Designing a minibinder for a nucleotidyltransferase domain-containing protein

The target, from Actinomycetes: MTDHAPTAALLDRFVTDIAPLVPLVSVWAHGSLAGGDYQPGRSDLDLIAVLPRPCTPEEEGRLAEVHGRLGAAIPLAAKLHCGYAAVTELDDPARSHLTWAHEEIIRRPITPVTRRELHDFG

The starting binder, 83 residues long: QKKPGGFSDIYFFVRDGDEVRIFTLTIPFSETEEEIEKKLEELLEKIMKEFKKNSKAFKRFLLKQAKILKIMFKLFKKLKKLQ

The site centres on a target strand running from Val25 to Ala29, with Ile48 and Val50 on another strand. Around it lie target loops bearing Met1, Val22 to Leu24 and His30, and helical residues including Val15, Ala19, Ala34 and Leu90. Nothing here is measured: every structure and every effect on binding is a model's prediction. Each design is compared with the working design, the best so far, which is initially the starting binder. Residues are the binder's unless assigned to the target.

1. Q: Would M72Y/F73I outcompete the working design for the target? A: No, it is predicted to lose. The second helix trades a flexible methionine for a polar aromatic ring, and a phenylalanine for a branched side chain. Neither this design nor the start docks reliably, so contacts cannot explain the loss.

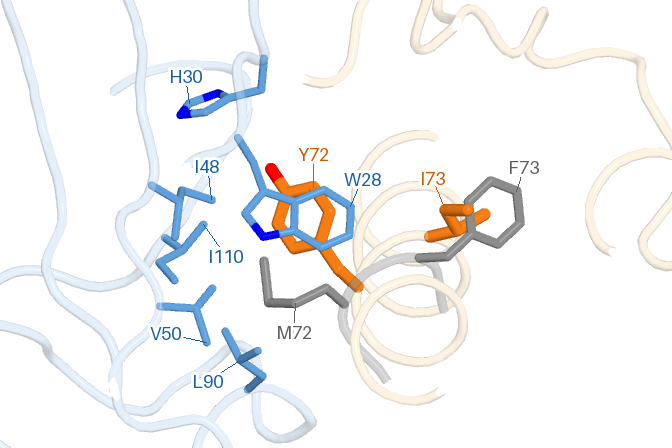
M72Y/F73I near target Trp28, Ile48 and Leu90, with old side chains gray, new ones orange and target residues blue. Here and below, any dashes link polar atoms that lie close in one sampled model; the text follows the consensus of the predictions, so the two can differ.

2. Q: Is Y11T/F73L predicted to bind more weakly or more strongly? A: Probably neither; the predictions are roughly equal. Rings disappear from the first strand and second helix, but with docking still uncertain, the tie says little about either position.

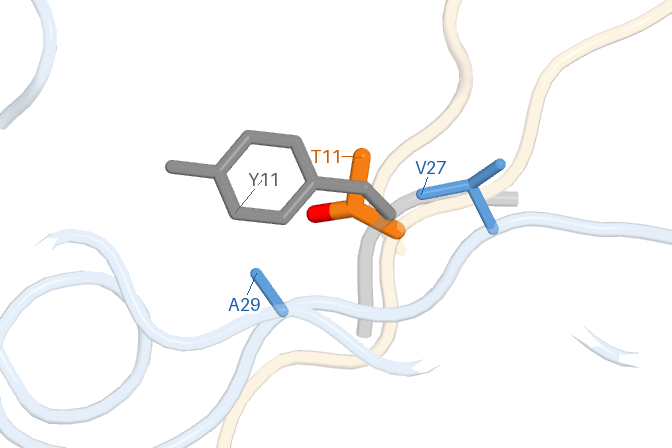
Y11T with target Val27 and Ala29.

3. Q: Is F13H/L79V expected to be worse at binding than the working design? A: Yes, it is computed to be worse. The first strand becomes more polar and a helical leucine gives way to valine, which is less suited to helices. There is no dependable pose to separate these effects.

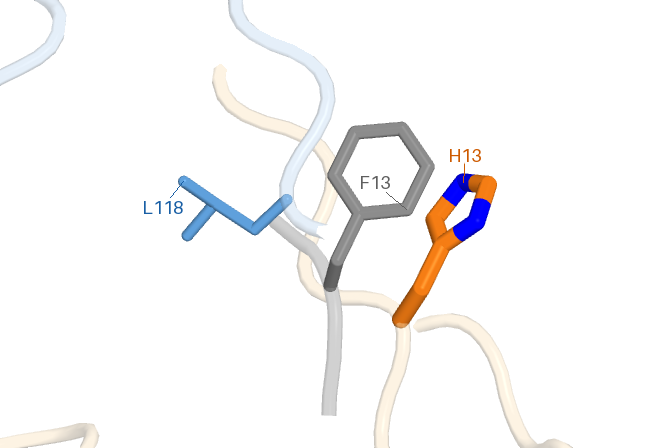
F13H with target Leu118.

4. Q: What would you expect from F13N/R15I? A: Expect weaker binding, likely. On the first strand, a hydrophobic ring becomes a small amide and a positive charge becomes a hydrocarbon. The binder's placement remains unresolved, and so does the cause.

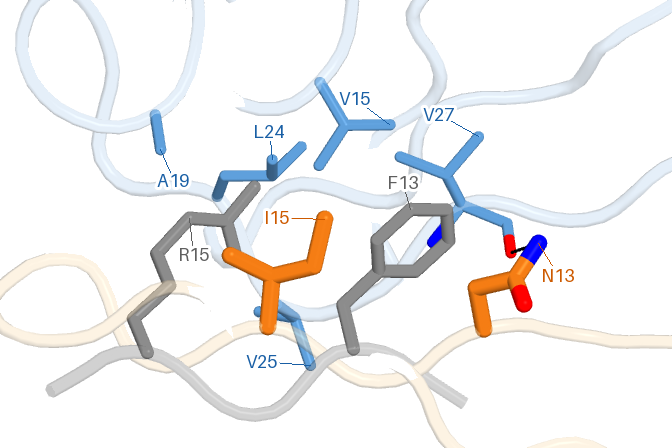
F13N/R15I with target Val15, Ala19, Leu24, Val25 and Val27.

5. Q: Would D9I/R15I outcompete the working design? A: Plausibly not; the model has them evenly matched. Two opposite charges on the first strand become isoleucines, which suit strands well, yet no convincing complex emerges. The starting binder remains the working design.

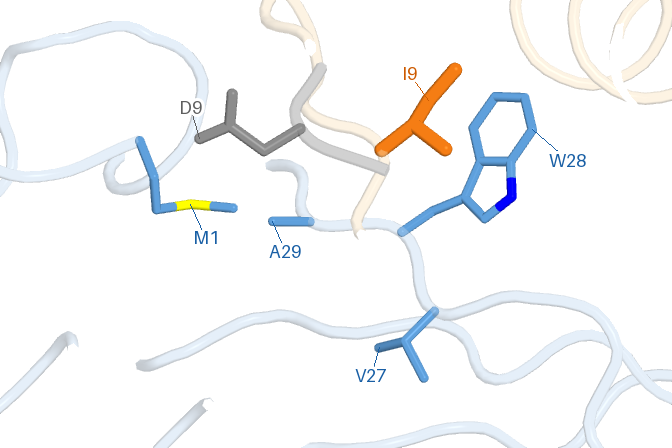
D9I with target Met1, Val27, Trp28 and Ala29.

6. Q: Would I10V/L69I be expected to bind more weakly or more strongly? A: More strongly, the model predicts. A credible pose appears, with Val10 on the first strand and Ile69 on the second helix both resting against target Trp28. The first strand pairs with the target's strand through backbone hydrogen bonds. These small changes in hydrophobic shape may improve the fit around the broad indole ring, though neither is tested alone. Both are carried forward.

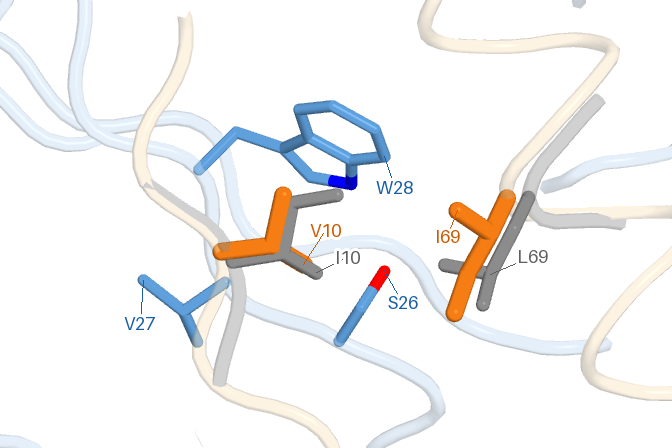
I10V/L69I with target Ser26, Val27 and Trp28.

7. Q: Is V20A/Q65L/L75M modelled as worse at binding than the working design? A: Yes, it is predicted to be worse. Ala20, on the second strand, gives up valine's contact with target Ala19. On the second helix, Leu65 only grazes target Val25, where glutamine packed, while Met75 keeps the contact with target Ile110. New contacts form elsewhere, but Phe13 loses its backbone hydrogen bond to target Val25 and Tyr11 its bond to target Asp12. Loosened strand pairing may be the cost.

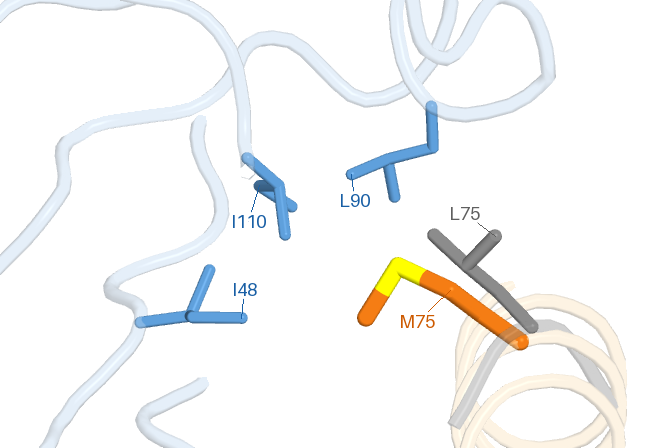
L75M with target Ile48, Leu90 and Ile110.

8. Q: What would you expect from F13L/R15L? A: Expect much weaker binding, with no reliable pose. Phe13 had covered target Val15, Ala19 and Leu24 through Val27. Arg15 had packed against target Pro23 and hydrogen-bonded to the backbone of target Ala19, Val22 and Leu24. Leucine's side chain cannot donate such bonds, a plausible cause, although the two substitutions are confounded.

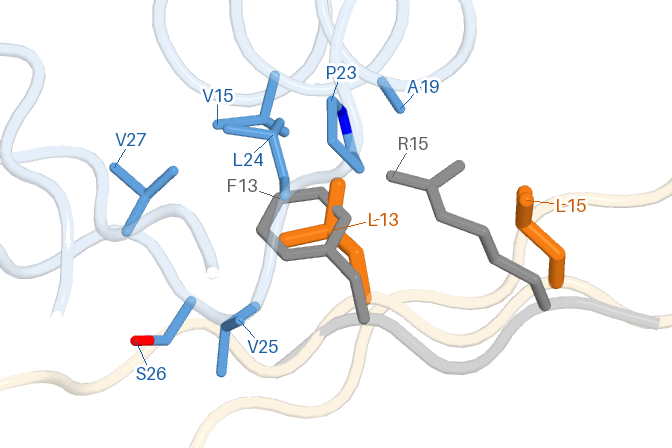
F13L/R15L with target Val15, Ala19 and Pro23 through Val27.

9. Q: Would F13V alone outcompete the working design? A: Plausibly not; predicted binding is about even. Valine packs only against target Leu24 and Val25, and a few contacts elsewhere lapse, but the backbone bond to target Val25 survives. The ring thus seems dispensable, which points toward the loss of Arg15 in design 8, though leucine at 13 need not behave like valine. Phe13 stays for now.

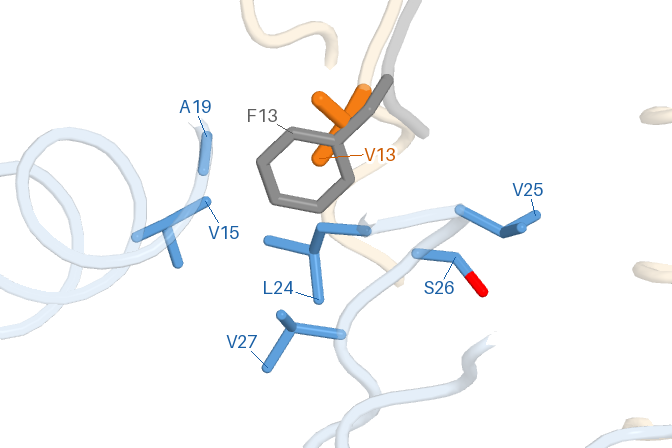
F13V with target Val15, Ala19 and Leu24 through Val27.

10. Q: Is F7Q/Y11L/R15M predicted to bind more weakly or more strongly? A: More weakly, the model suggests, and docking becomes uncertain. Three contact points on the first strand change together. Phe7 had lain against target Ala34; Tyr11 had packed on target Met1, Val15 and Val27 and hydrogen-bonded to target Asp12; Arg15 had held the target's backbone. Neither leucine nor methionine can replace those polar side-chain interactions, but no single substitution can be blamed.

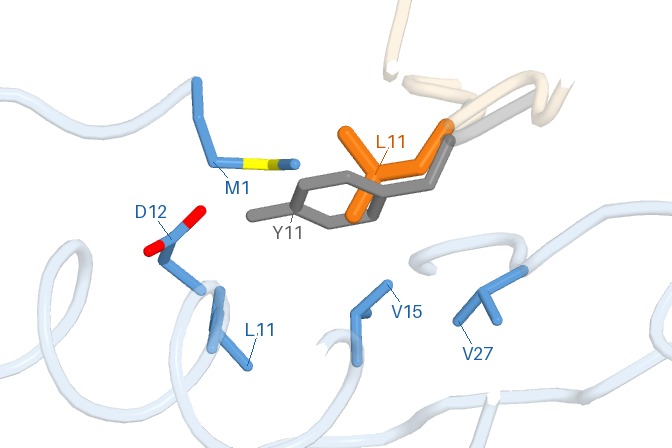
Y11L with target Met1, Leu11, Asp12, Val15 and Val27.

11. Q: Is F7Y/V10I expected to be worse at binding than the working design? A: No, it is computed to be equivalent. Tyr7 keeps the backbone bond to target Ala34 without the packing, and Ile10 meets target Trp28 as valine did. The second helix sheds contacts with target Leu90, Ile110 and Thr111 at no apparent net cost. That isoleucine can return to position 10 hints that Ile69 matters more in design 6.

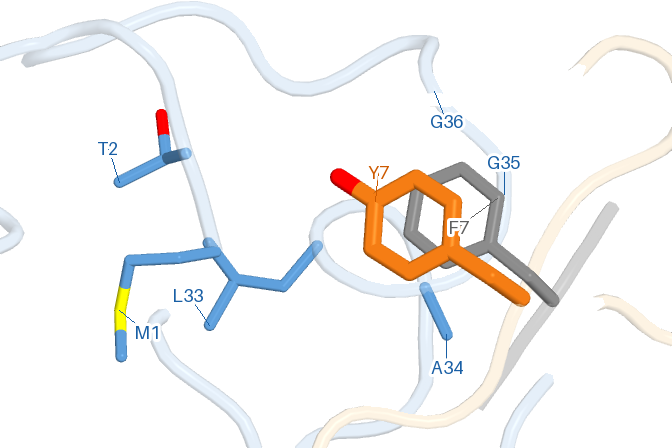
F7Y with target Met1, Thr2 and Leu33 through Gly36.

12. Q: What would you expect from V10F/M72V? A: Expect weaker binding, likely, and no settled pose. Val10 and Met72 had both touched target Trp28, with Met72 also reaching target Val50 and Leu90. A ring at 10 may crowd this hydrophobic cluster, while valine at 72 may be too short to span it. Either could be responsible.

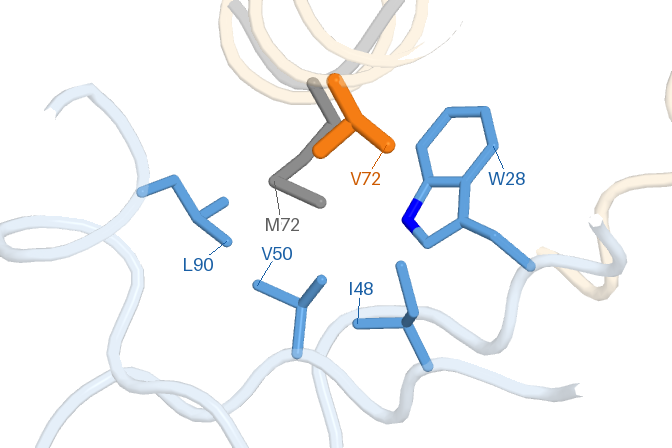
M72V with target Trp28, Ile48, Val50 and Leu90.

13. Q: Would F76M outcompete the working design? A: Yes, and by a wide predicted margin. On the second helix, Phe76 had packed against target Trp28, His30 and Ile48, whereas Met76 keeps only Trp28. Tyr11 now reaches target Leu11 and Phe29 reaches target Ala34, while two other contacts fade. The contacts alone do not explain so large a gain; perhaps flexible methionine lets the helix settle where a rigid ring did not. Met76 joins the working design.

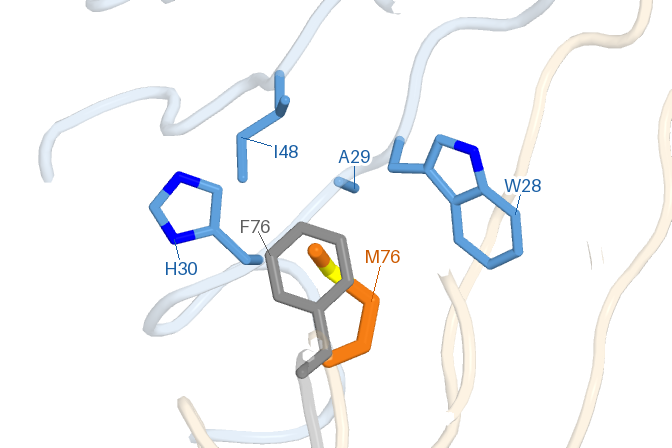
F76M with target Trp28, Ala29, His30 and Ile48.

14. Q: Would K2I/F7Y be expected to bind more weakly or more strongly? A: Probably neither; the model finds them roughly equal. Position 2, in a loop, has no lasting target contact as either residue. Tyr7 makes the same backbone bond to target Ala34 as phenylalanine, so its hydroxyl seems to add little. Leu79 picks up target Pro112 without evident benefit.

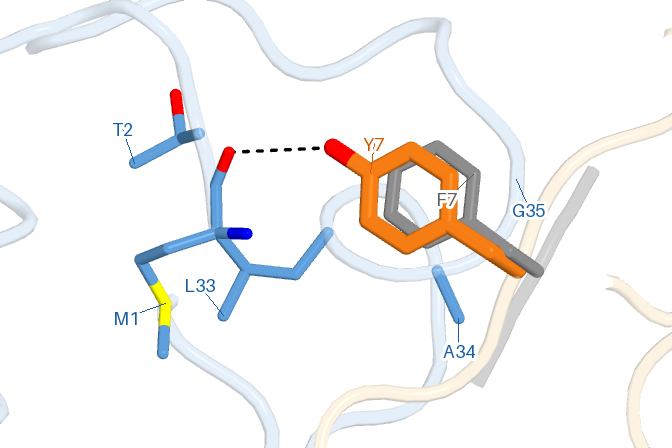
F7Y with target Met1, Thr2, Leu33, Ala34 and Gly35.

15. Q: Is G6R modelled as worse at binding than the working design? A: Yes, by prediction it is. Gly6, in the loop before the first strand, only brushes target Ala34 and Gly35. Arginine packs against target Gly35, and Ser8 gains a bond to the backbone of target Ala29, so added contacts are no guarantee of improvement. The loop may need glycine's flexibility or small size.

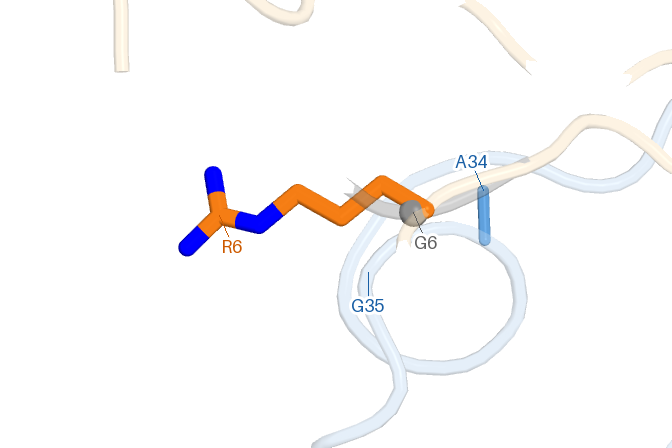
G6R with target Ala34 and Gly35.

16. Q: What would you expect from V20A/Q83Y? A: Expect weaker binding, probably. Terminal Tyr83 packs against target Gly31, which glutamine hardly reached, and Ala20 loses a faint contact with target Ala19. Meanwhile Arg15 lets go of target Val22 and Pro23, and Tyr11 of target Leu11. Both designs containing V20A fall behind, suggesting that valine supports the binder's sheet, though that substitution is never isolated.

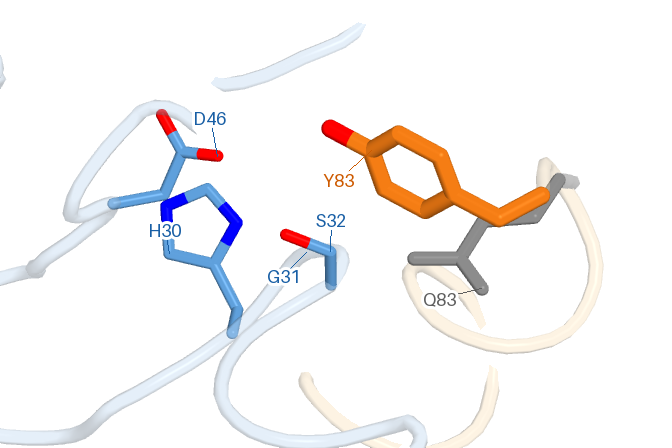
Q83Y with target His30, Gly31, Ser32 and Asp46.

17. Q: Would F7K/F13V outcompete the working design? A: Yes, the model suggests it would. Lys7 retains the backbone bond to target Ala34 and adds a hydrogen bond to the backbone of target Met1. Val13 again keeps the strand pairing with a smaller footprint, on target Leu24 and Val25. Tyr11 gains packing on target Asp12, while Ile68 leaves target Val25. Since F13V was neutral earlier, lysine is the likelier contributor, although the background has changed. Both are carried forward.

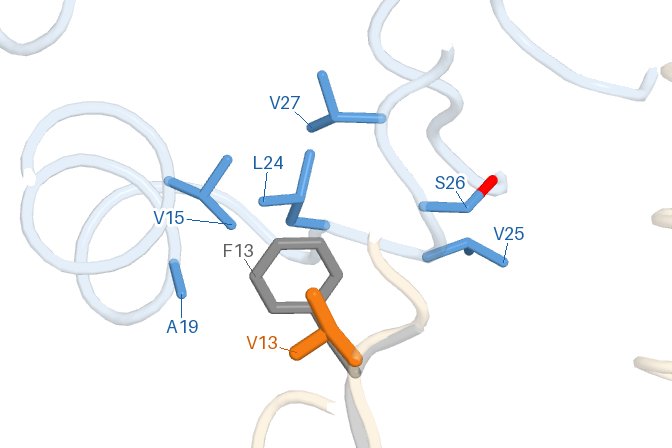
F13V with target Val15, Ala19 and Leu24 through Val27.

18. Q: Is F12D/I22V/I68L predicted to bind more weakly or more strongly? A: More strongly, according to the model. Asp12, like the ring it replaces on the first strand, scarcely meets target Val25 and Ser26. Val22, on the second strand, keeps target Val15 but drops target Thr16, and helical Leu68 only skims target Val87, where isoleucine packed. Lys7 gains a bond to the backbone of target Leu33, while Tyr11 loses its hold on target Asp12. These mostly lighter contacts do not account for the gain. All three substitutions enter the working design.

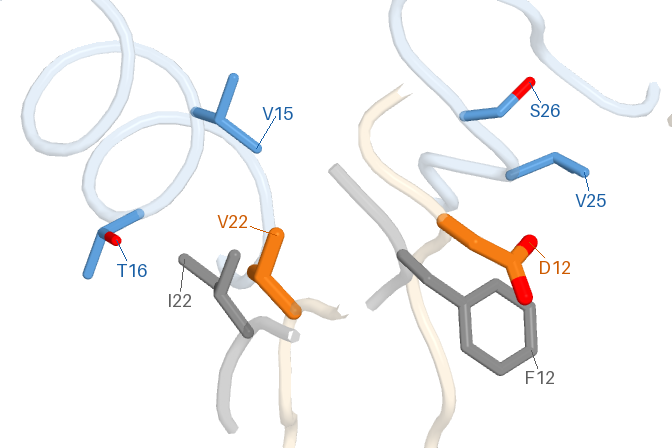
I22V/F12D with target Val15, Thr16, Val25 and Ser26.

19. Q: Is K78E/L79M expected to be worse at binding than the working design? A: No, it is predicted to be equivalent. The charge reversal at 78, on the second helix, falls on a residue with no persistent target contact. Met79 keeps leucine's packing on target His30 and extends to target Ile48, with no net advantage. Neither substitution is kept.

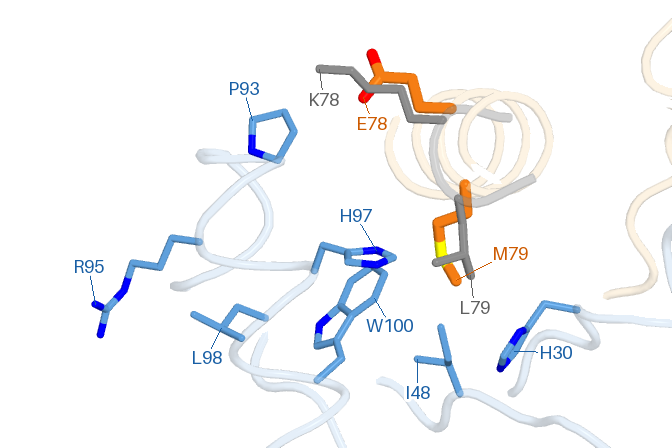
K78E/L79M with target His30, Ile48, Arg95, His97 and Trp100.

Design 18 is the best overall, with a confidently modelled interface and far stronger predicted binding than the start. It carries F7K/I10V/F12D/F13V/I22V/I68L/L69I/F76M.

Its sequence: QKKPGGKSDVYDVVRDGDEVRVFTLTIPFSETEEEIEKKLEELLEKIMKEFKKNSKAFKRFLLKQAKLIKIMFKLMKKLKKLQ

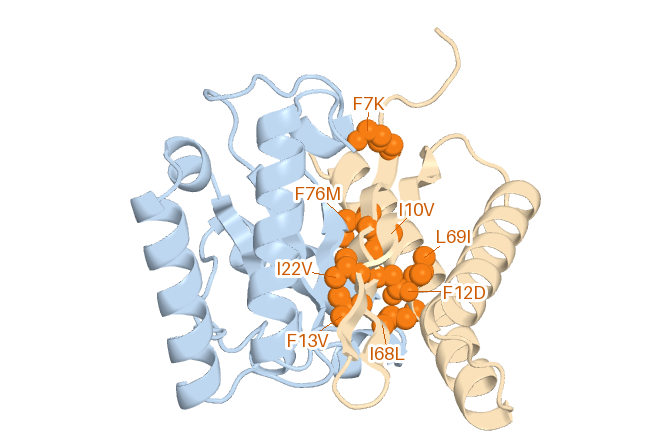
The whole final complex, with the target pale blue, the binder pale orange and side chains that differ from the start as orange spheres.

The predictions favor a binder that pairs a strand with the target's, using the backbones of Asp9, Tyr11 and Val13 against target Ala29, Val27 and Val25. Along that strand, they favor tyrosine at 11 to cover target Met1, Leu11, Val15 and Val27, while valine suffices at 13. Long hydrogen-bond donors suit both ends: Lys7 reaches the backbone of target Leu33, and Arg15 that of target Ala19, Val22 and Leu24.

They also favor a hydrophobic cluster around target Trp28, built from Val10, Ile69, Met72, Phe73 and Met76, with Ser8 alongside. Methionine in place of phenylalanine at 76 is the clearest single gain. Met72 extends the cluster to target Val50 and Leu90, while Val22 covers target Val15 and Leu79 meets target His30.

The predictions argue against arginine at 6 and, on the weaker evidence of combined substitutions, against a hydrophobic replacement for Arg15, alanine at 20, or a ring at 10 together with a short side chain at 72. Against this target, a well-fitted side chain appears to matter more than one that simply touches more residues.